Interviewer: The surface this nanobody covers on Bacillus phosphoribosylaminoimidazole synthetase takes in an acidic turn, a threonine-bearing loop, and parts of nearby strands and helices.

The target sequence is: MKVKCITNLGDTFSEGLLKQGYNRDSIINLEIYKEYVVYGISSLDGELDYLILGESEKLPSWYPAELFEVSNPLQPLEWYFADHEQSKATTIEYIWGYKELALNDRHALGLMERVNKDIEIFLKRKAEIDEFEE

The starting binder is: EVQLVESGGGLVQPGGSLTLSCAASGFAFSIFIMAWYRQAPGKKRELVAGVSVGGKAMYMDSVKGRFTISRDNAKNSVYLQMNSLRAEDTAVYYCAAARRSTDLGTYWGQGTLVTVSS

The predicted pose of the binder on its target:
């Protein structure tokens, strides 16, 4: 799945983004009109995020889905879905992605906290997803 | 100006309880994810518990069943109820406020010391 960045400037943000703590002066580490590979999708407080490598980043972050339009809607065949509403290990409600991202309710947080084990898992799955997206 | 001010730290015996509080000002508190981190001497800072904007709580395995995080958006405050305290819970506890995307940074408090000792 690939998405195209349609905004990275705070003066174009929706009321939803402003309510999430973005402001009109924010500059997001994305290049407008550039395509990005999506490594996972999550729902937090009813809002979708994409797991993406931003500009000059080696490790991914969650970005609001509303910053993008979908350019290639085909997801990798080996993606899983998980409902984590009852989990006490994550604030994420719903998640789609590679096996560990979806089914291990500690992996997304470990990746955001840059835990070595979770980085290694991501880099392996990134290589597989990047090959699928070529 | 963003401020996060922790209170409620102190000396407590093993098996005891404490309630930590964090008072927030200078930002739209009700739209931030709130968390407690801790740092023991010579160790890395670690996440303890978090609570989403919608009130969904999460905990690290080492504190599940002993700690409870809560927030009061009317008072711009987040709390950590700590029960069944152990020596390994000795640390400086930090209040943190995060946006949905971690690349936008995190606001931090100055910390409050919790010492669990006989």
């Amino acid at each position: 799945m690939k998405v195209k960045c349609i905004t990275n400037l705070g003066d174009t943000f929706s009321e939803g983004l402003l309510k999430q703590g973005y402001n009109r002066d924010s500059i997001i580490n994305l290049e407008i009109y550039k395509e990005y590979v999506v490594y996972g999708i999550s729902s937090l407080d009813g809002e979708l995020d994409y797991l993406i490598l931003g500009e000059s980043e080696k490790l991914p972050s969650w970005y609001p889905a509303e910053l993008f339009e979908v350019s290639n809607p085909l997801q990798p065949l080996e993606w899983y879905f998980a409902d984590h509403e009852q989990s006490k290990a994550t604030t994420i409600e719903y998640i789609w992605g590679y096996k560990e991202l979806a089914l291990n309710d500690r992996h997304a947080l470990g990746l955001m906290e840059r835990v070595n084990k979770d980085i290694e898992i991501f880099l392996k799955r990134k290589a597989e997803i990047d090959e699928f997206e070529e | 100006e963003v401020q996060l001010v922790e209170s409620g730290g102190g000396l407590v015996q093993p098996g005891g309880s404490l309630t930590l509080s964090c008072a927030a000002s200078g930002f739209a508190f009700s739209i931030f994810i709130m968390a407690w981190y801790r740092q023991a001497p010579g160790k890395k800072r670690e996440l303890v518990a978090g609570v989403s904007v919608g009130g969904k709580a999460m905990y690290m395995d080492s504190v599940k069943g002993r700690f409870t995080i809560s927030r009061d958006n009317a008072k711009n405050s987040v709390y950590l109820q700590m029960n069944s305290l152990r020596a390994e819970d000795t640390a400086v506890y930090y209040c943190a406020a995060a946006r949905r995307s971690t690349d936008l940074g995190t606001y931090w408090g100055q910390g409050t010391l919790v010492t669990v000792s006989s």

How should we read the comparisons?

Designer: Every structure and effect on binding here is computed, with nothing measured. Each mutant is compared with its parent, the best design so far. Mutations are always in the binder, and numbering runs sequentially along each chain, without an antibody scheme.

Interviewer: In CDR3, S101 rests against target W62. How would binding shift with S101L?

Designer: It would probably weaken sharply, so serine stays. The mutant cannot be placed reliably on the target. Leucine may be too bulky for this spot.

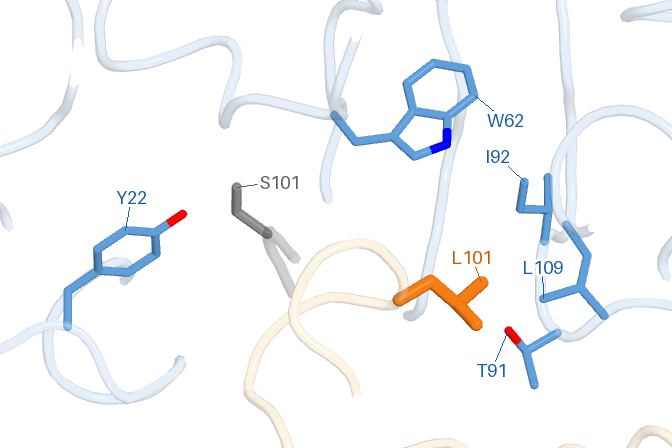
S101L overlaid on the parent's pose near target Y22 and W62, with the old side chain gray, the new one orange and target residues blue. Throughout, dashed lines are the polar contacts of just the one model drawn; a bond that most other predictions lack is treated as absent in the text.

Interviewer: The backbone of G54 in CDR2 hydrogen-bonds to target D45, and R99 in CDR3 touches target G21. How do G54R and R99P together affect the favourability of binding?

Designer: It is predicted to rise greatly, and this mutant becomes the parent. R54 keeps the backbone bond, lies against D45 and also bonds to its backbone, while P99 only grazes target Q20. Binder S101 gains a hydrogen bond to target Y22, though binder K56 loses one to target I92. Arginine may suit the acidic turn and proline may steady CDR3, but their contributions cannot be separated.

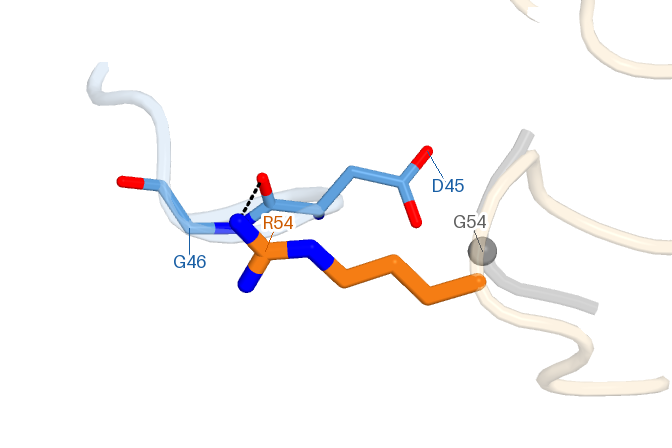
G54R beside target D45 and G46.

Interviewer: M58 lies against target A89, T90 and T91. Binder R100 forms a salt bridge with target D49 and bonds to the backbone of L44, E47 and L48. Does M58F with R100Y strengthen the hold?

Designer: No, predicted binding gets much weaker, and neither is kept. No dependable bound arrangement emerges. Either ring might crowd its site.

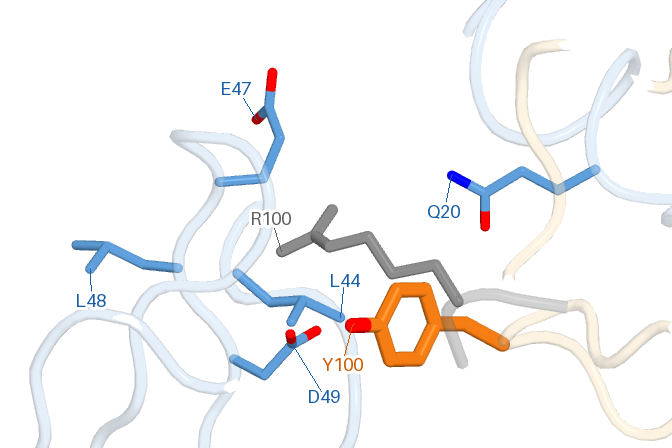
R100Y overlaid on the parent's pose near target L44, E47 and D49.

Interviewer: R54 engages target D45, while binder Y59 bonds backbone to backbone with target K88. What would R54Y with Y59D do?

Designer: Binding would likely weaken, so the parent stands. Y54 retains its own backbone bond to D45 but lacks arginine's extra hydrogen bond. D59 keeps the K88 bond and adds a backbone bond to target R106. Losing positive charge near the acidic turn could matter, although either mutation may be responsible.

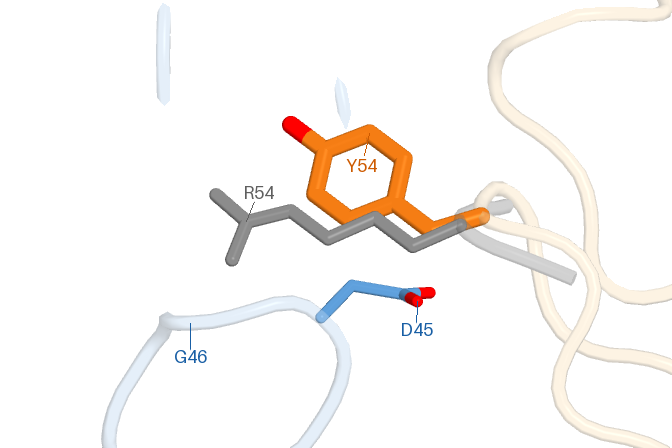
R54Y beside target D45 and G46.

Interviewer: K56 hydrogen-bonds to the target backbone at H84, S87 and T90, and touches E85 and T91. How does K56R affect favourability?

Designer: It falls steeply in the prediction, and lysine stays. The mutant has no trustworthy placement. Both residues are positive, so shape probably matters: lysine's compact tip may fit among backbone carbonyls where arginine's broad, flat group cannot.

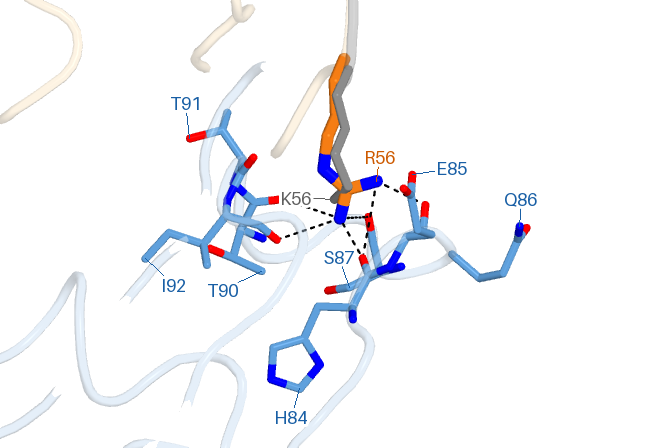
K56R among target H84, S87 and T90.

Interviewer: In this parent, S101 hydrogen-bonds to target Y22 and the W62 backbone, and touches P64. Does S101D tighten the hold?

Designer: No, binding is expected to weaken, so it is dropped. D101 still touches P64 but loses those hydrogen bonds, and neighbouring binder T102 loses a bond to W62. Together with the leucine result, this suggests a site for something small, polar and uncharged.

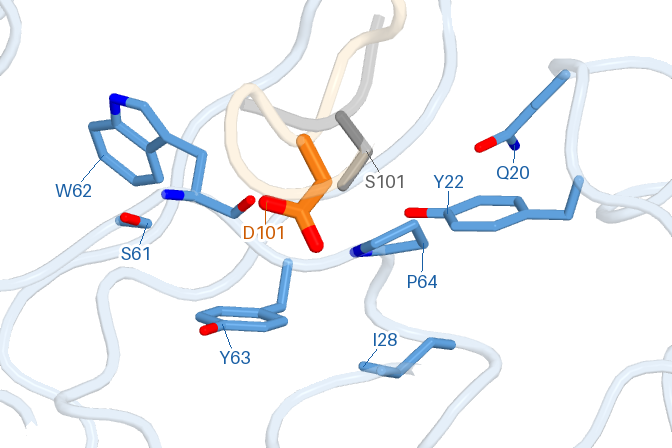
S101D near target Y22, W62 and P64.

Interviewer: How would binding shift with M58S, replacing the methionine along target A89, T90 and T91?

Designer: It would probably weaken a great deal, leaving the parent in place. No reliable complex is modelled. Serine is presumably too short and polar to cover that stretch of loop.

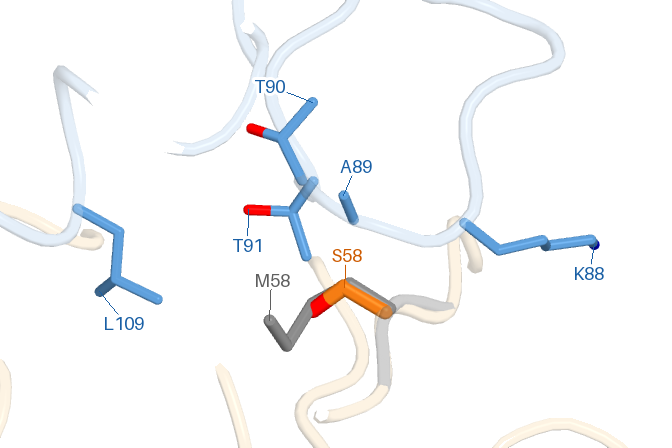
M58S overlaid on the parent's pose near target A89, T90 and T91.

Interviewer: G50 in CDR2 only brushes target T91. What does G50P do to favourability?

Designer: The computed drop is large, and glycine stays. The binder's position becomes uncertain. Proline adds bulk and restricts the backbone, either of which could disturb CDR2.

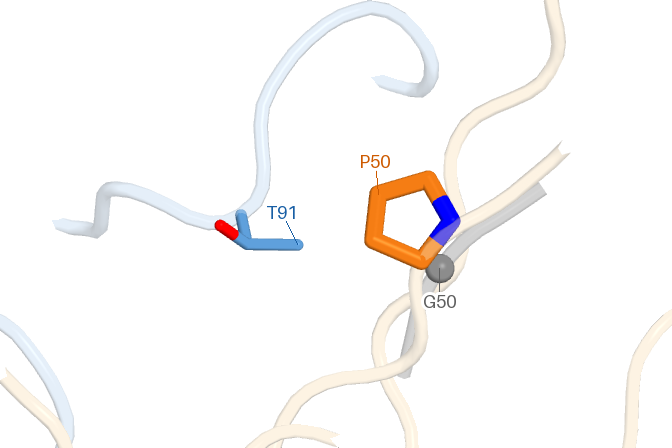
G50P beside target T91.

Interviewer: Does G50N, at that same glancing contact with target T91, strengthen binding?

Designer: No, it is predicted to be far weaker and is set aside. Again there is no convincing placement. Both replacements suggest that this position needs glycine's tiny size or its backbone freedom.

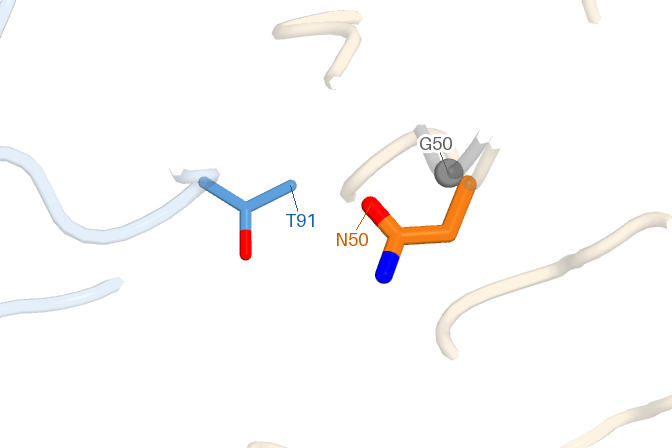
G50N beside target T91.

Interviewer: What if M58Y puts a tyrosine where methionine meets target A89, T90 and T91?

Designer: Binding would likely be much weaker, so methionine remains. The modelled complex is too uncertain to read contacts from. A rigid ring may be unable to follow the loop as a flexible chain does.

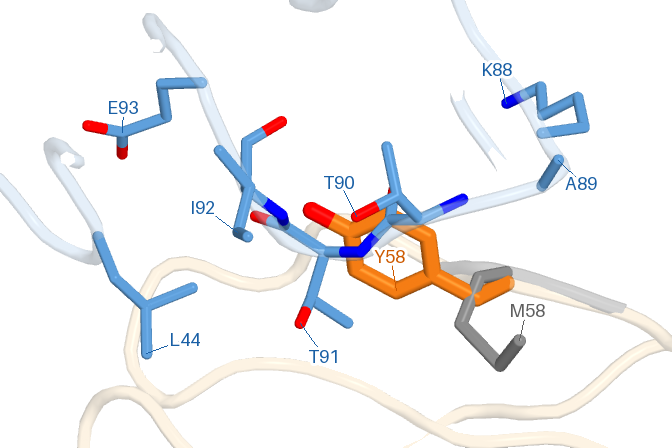
M58Y overlaid on the parent's pose near target A89, T90 and T91.

Interviewer: R100 has its salt bridge to target D49 and its bonds to the L44, E47 and L48 backbone. How is favourability affected by R100H?

Designer: It is essentially unaffected in the prediction, and the parent keeps arginine. H100 sits against target L44, E47 and D49 without the salt bridge or those bonds. Perhaps filling the space matters more, since polar contacts must repay the cost of shedding water.

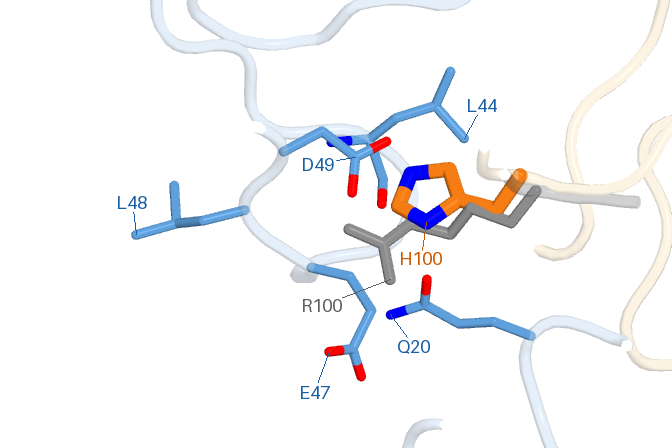
R100H near target L44, E47 and D49.

Interviewer: A57 skims target S87, K88 and T90, and binder M58 covers target A89 through T91. Does A57Q with M58T improve the grip?

Designer: No, modelled binding is far weaker, and both are discarded. The mutant finds no well-defined position. Shortening residue 58 could be enough, as with serine, but glutamine's effect is not isolated.

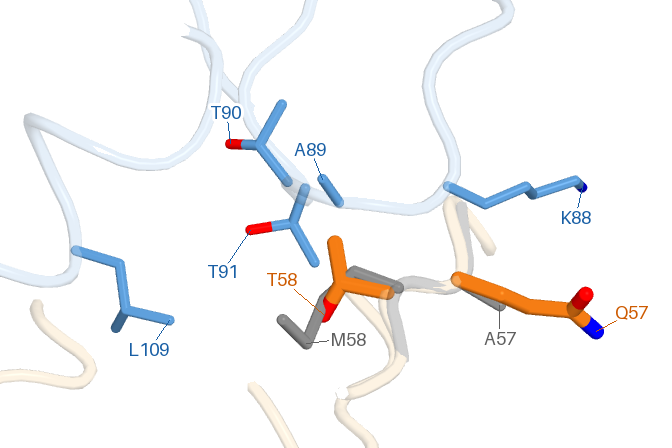
M58T and A57Q overlaid on the parent's pose near target K88, A89, T90 and T91.

Interviewer: R54G with M58I changes the arginine at target D45 and the methionine along target A89 through T91. How would binding move?

Designer: It would probably fall a long way, so the parent is unchanged. The new contacts cannot be assigned with confidence. Glycine gives up arginine's side chain, and branched isoleucine may fit the loop poorly. Either could contribute.

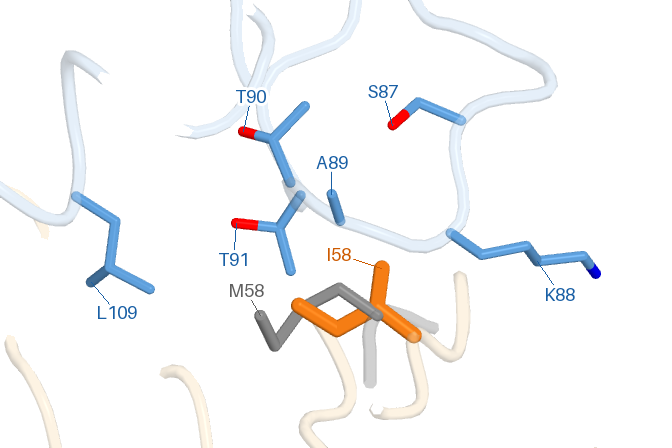
M58I beside target A89, T90 and T91.

Interviewer: Y59 pairs its backbone with that of target K88. Is binding more or less favourable with Y59I?

Designer: It is predicted to be about the same, and tyrosine is retained. I59 makes the same bond, as aspartate does. A contact made through the backbone plausibly leaves some freedom in the side chain.

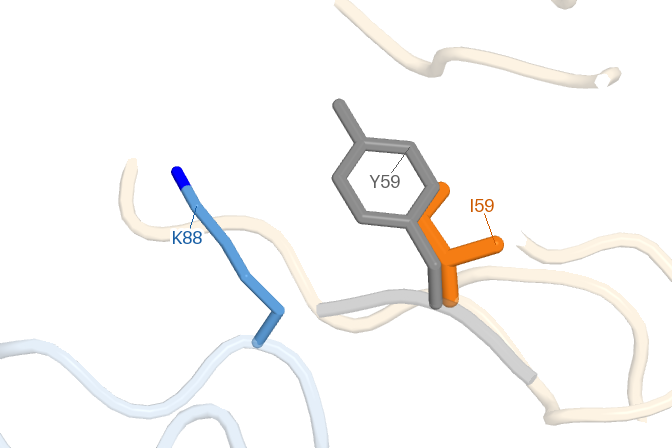
Y59I beside target K88.

Interviewer: V53 touches target D45 and hydrogen-bonds to it through the binder backbone. Does V53G strengthen the hold?

Designer: Yes, predicted binding strengthens, and this becomes the parent, with G54R and R99P carried along. G53 keeps the bond but gives up valine's packing, while binder L104 gains contact with target G21. Glycine may let the turn settle around D45 with less strain.

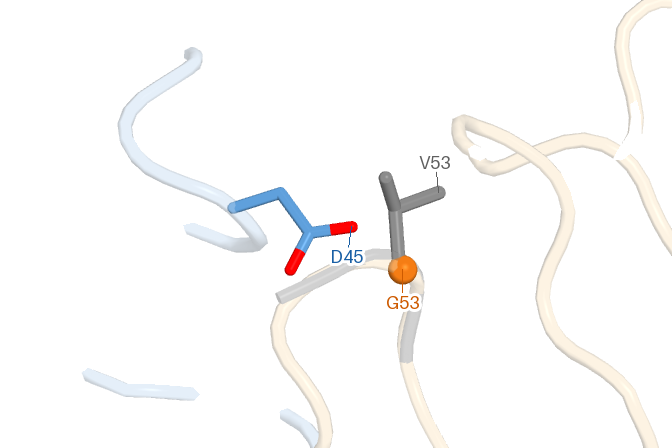
V53G beside target D45.

Interviewer: In this new parent, M58 still lies along target A89, T90 and T91. How would M58Y shift binding here?

Designer: It would likely weaken greatly, so it is not kept. This time Y58 is placed against the same residues and also reaches target L109. Those contacts do not explain the loss, though accommodating the ring may cause strain.

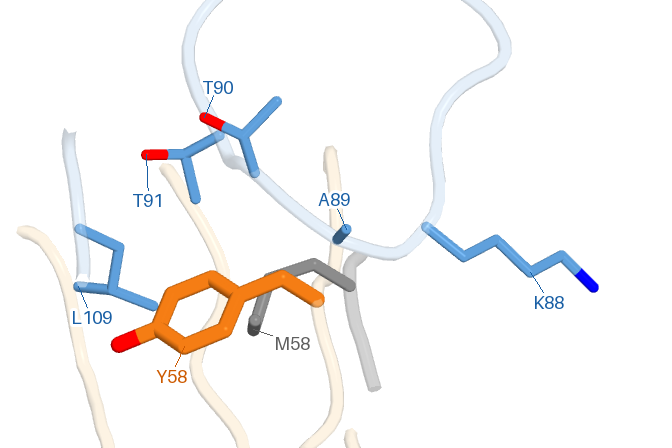
M58Y near target A89, T90, T91 and L109.

Interviewer: In CDR1, I31 leans on target K19 and Q20. How does I31Y affect favourability?

Designer: It goes up in the prediction, making this mutant the parent. Y31 touches the same helix residues, so no new partner accounts for the gain. Its broad ring may cover their long side chains better.

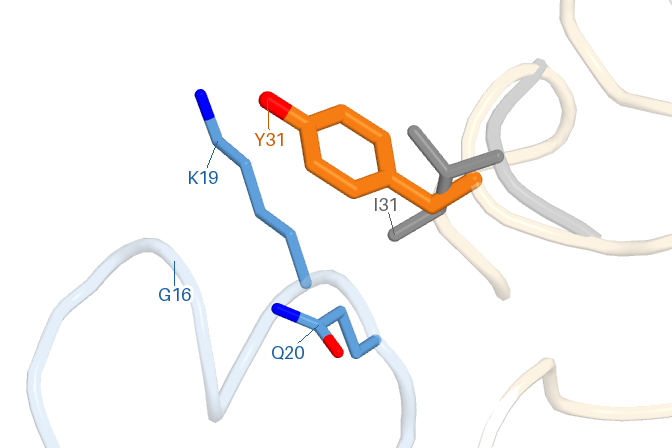
I31Y near target G16, K19 and Q20.

Interviewer: K56 bonds to the target backbone at H84, S87 and T90, and here touches E85, T91 and I92. Does K56Y strengthen binding?

Designer: No, computed binding is much weaker, and lysine stays. The binder shifts, putting Y56 against target A89, R106 and L109, and binder Y31 against target D45. Tyrosine probably cannot reproduce lysine's bonds within the loop, which seem to help fix the binder's orientation.

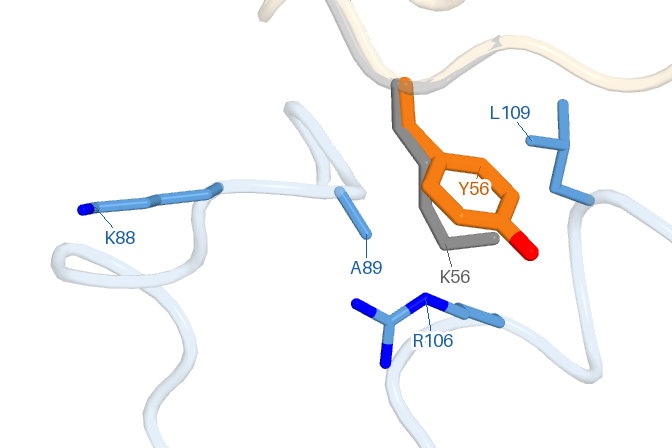
K56Y near target A89, R106 and L109, with the parent overlaid on the new pose.

Interviewer: Which design comes out best overall?

Designer: The one carrying I31Y, V53G, G54R and R99P. It is predicted to bind far better than the start, with a confidently modelled interface.

Its sequence is: EVQLVESGGGLVQPGGSLTLSCAASGFAFSYFIMAWYRQAPGKKRELVAGVSGRGKAMYMDSVKGRFTISRDNAKNSVYLQMNSLRAEDTAVYYCAAAPRSTDLGTYWGQGTLVTVSS

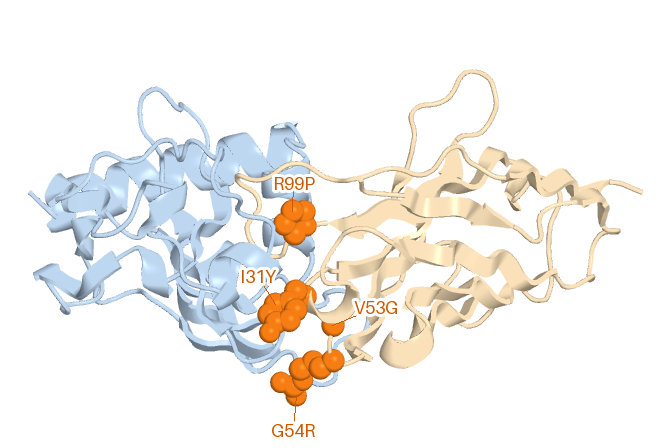
The whole final complex, with the target pale blue, the binder pale orange and side chains that differ from the start as orange spheres.

Interviewer: So what does this target want from a binder?

Designer: The predictions favour a close fit between CDR2 and the target loop from H84 to I92. That means lysine at binder position 56 to bond with the loop's backbone, flexible methionine at 58 to lie along it, and glycine at 50. At target D45, they favour hydrogen bonds from binder S52 and the backbones of G53 and R54. In the best design R54 also forms a salt bridge with target E93, though its predicted benefit is seen only together with P99.

Elsewhere, they favour tyrosine at binder position 31 against target K19 and Q20, and small, neutral serine at 101 beside target Y22 and P64. Binder positions 59 and 100 look more forgiving, accepting isoleucine and histidine respectively. The predictions argue against adding a side chain at 50, replacing lysine at 56 even with arginine, putting a short or aromatic residue at 58, and bringing bulk or negative charge to 101.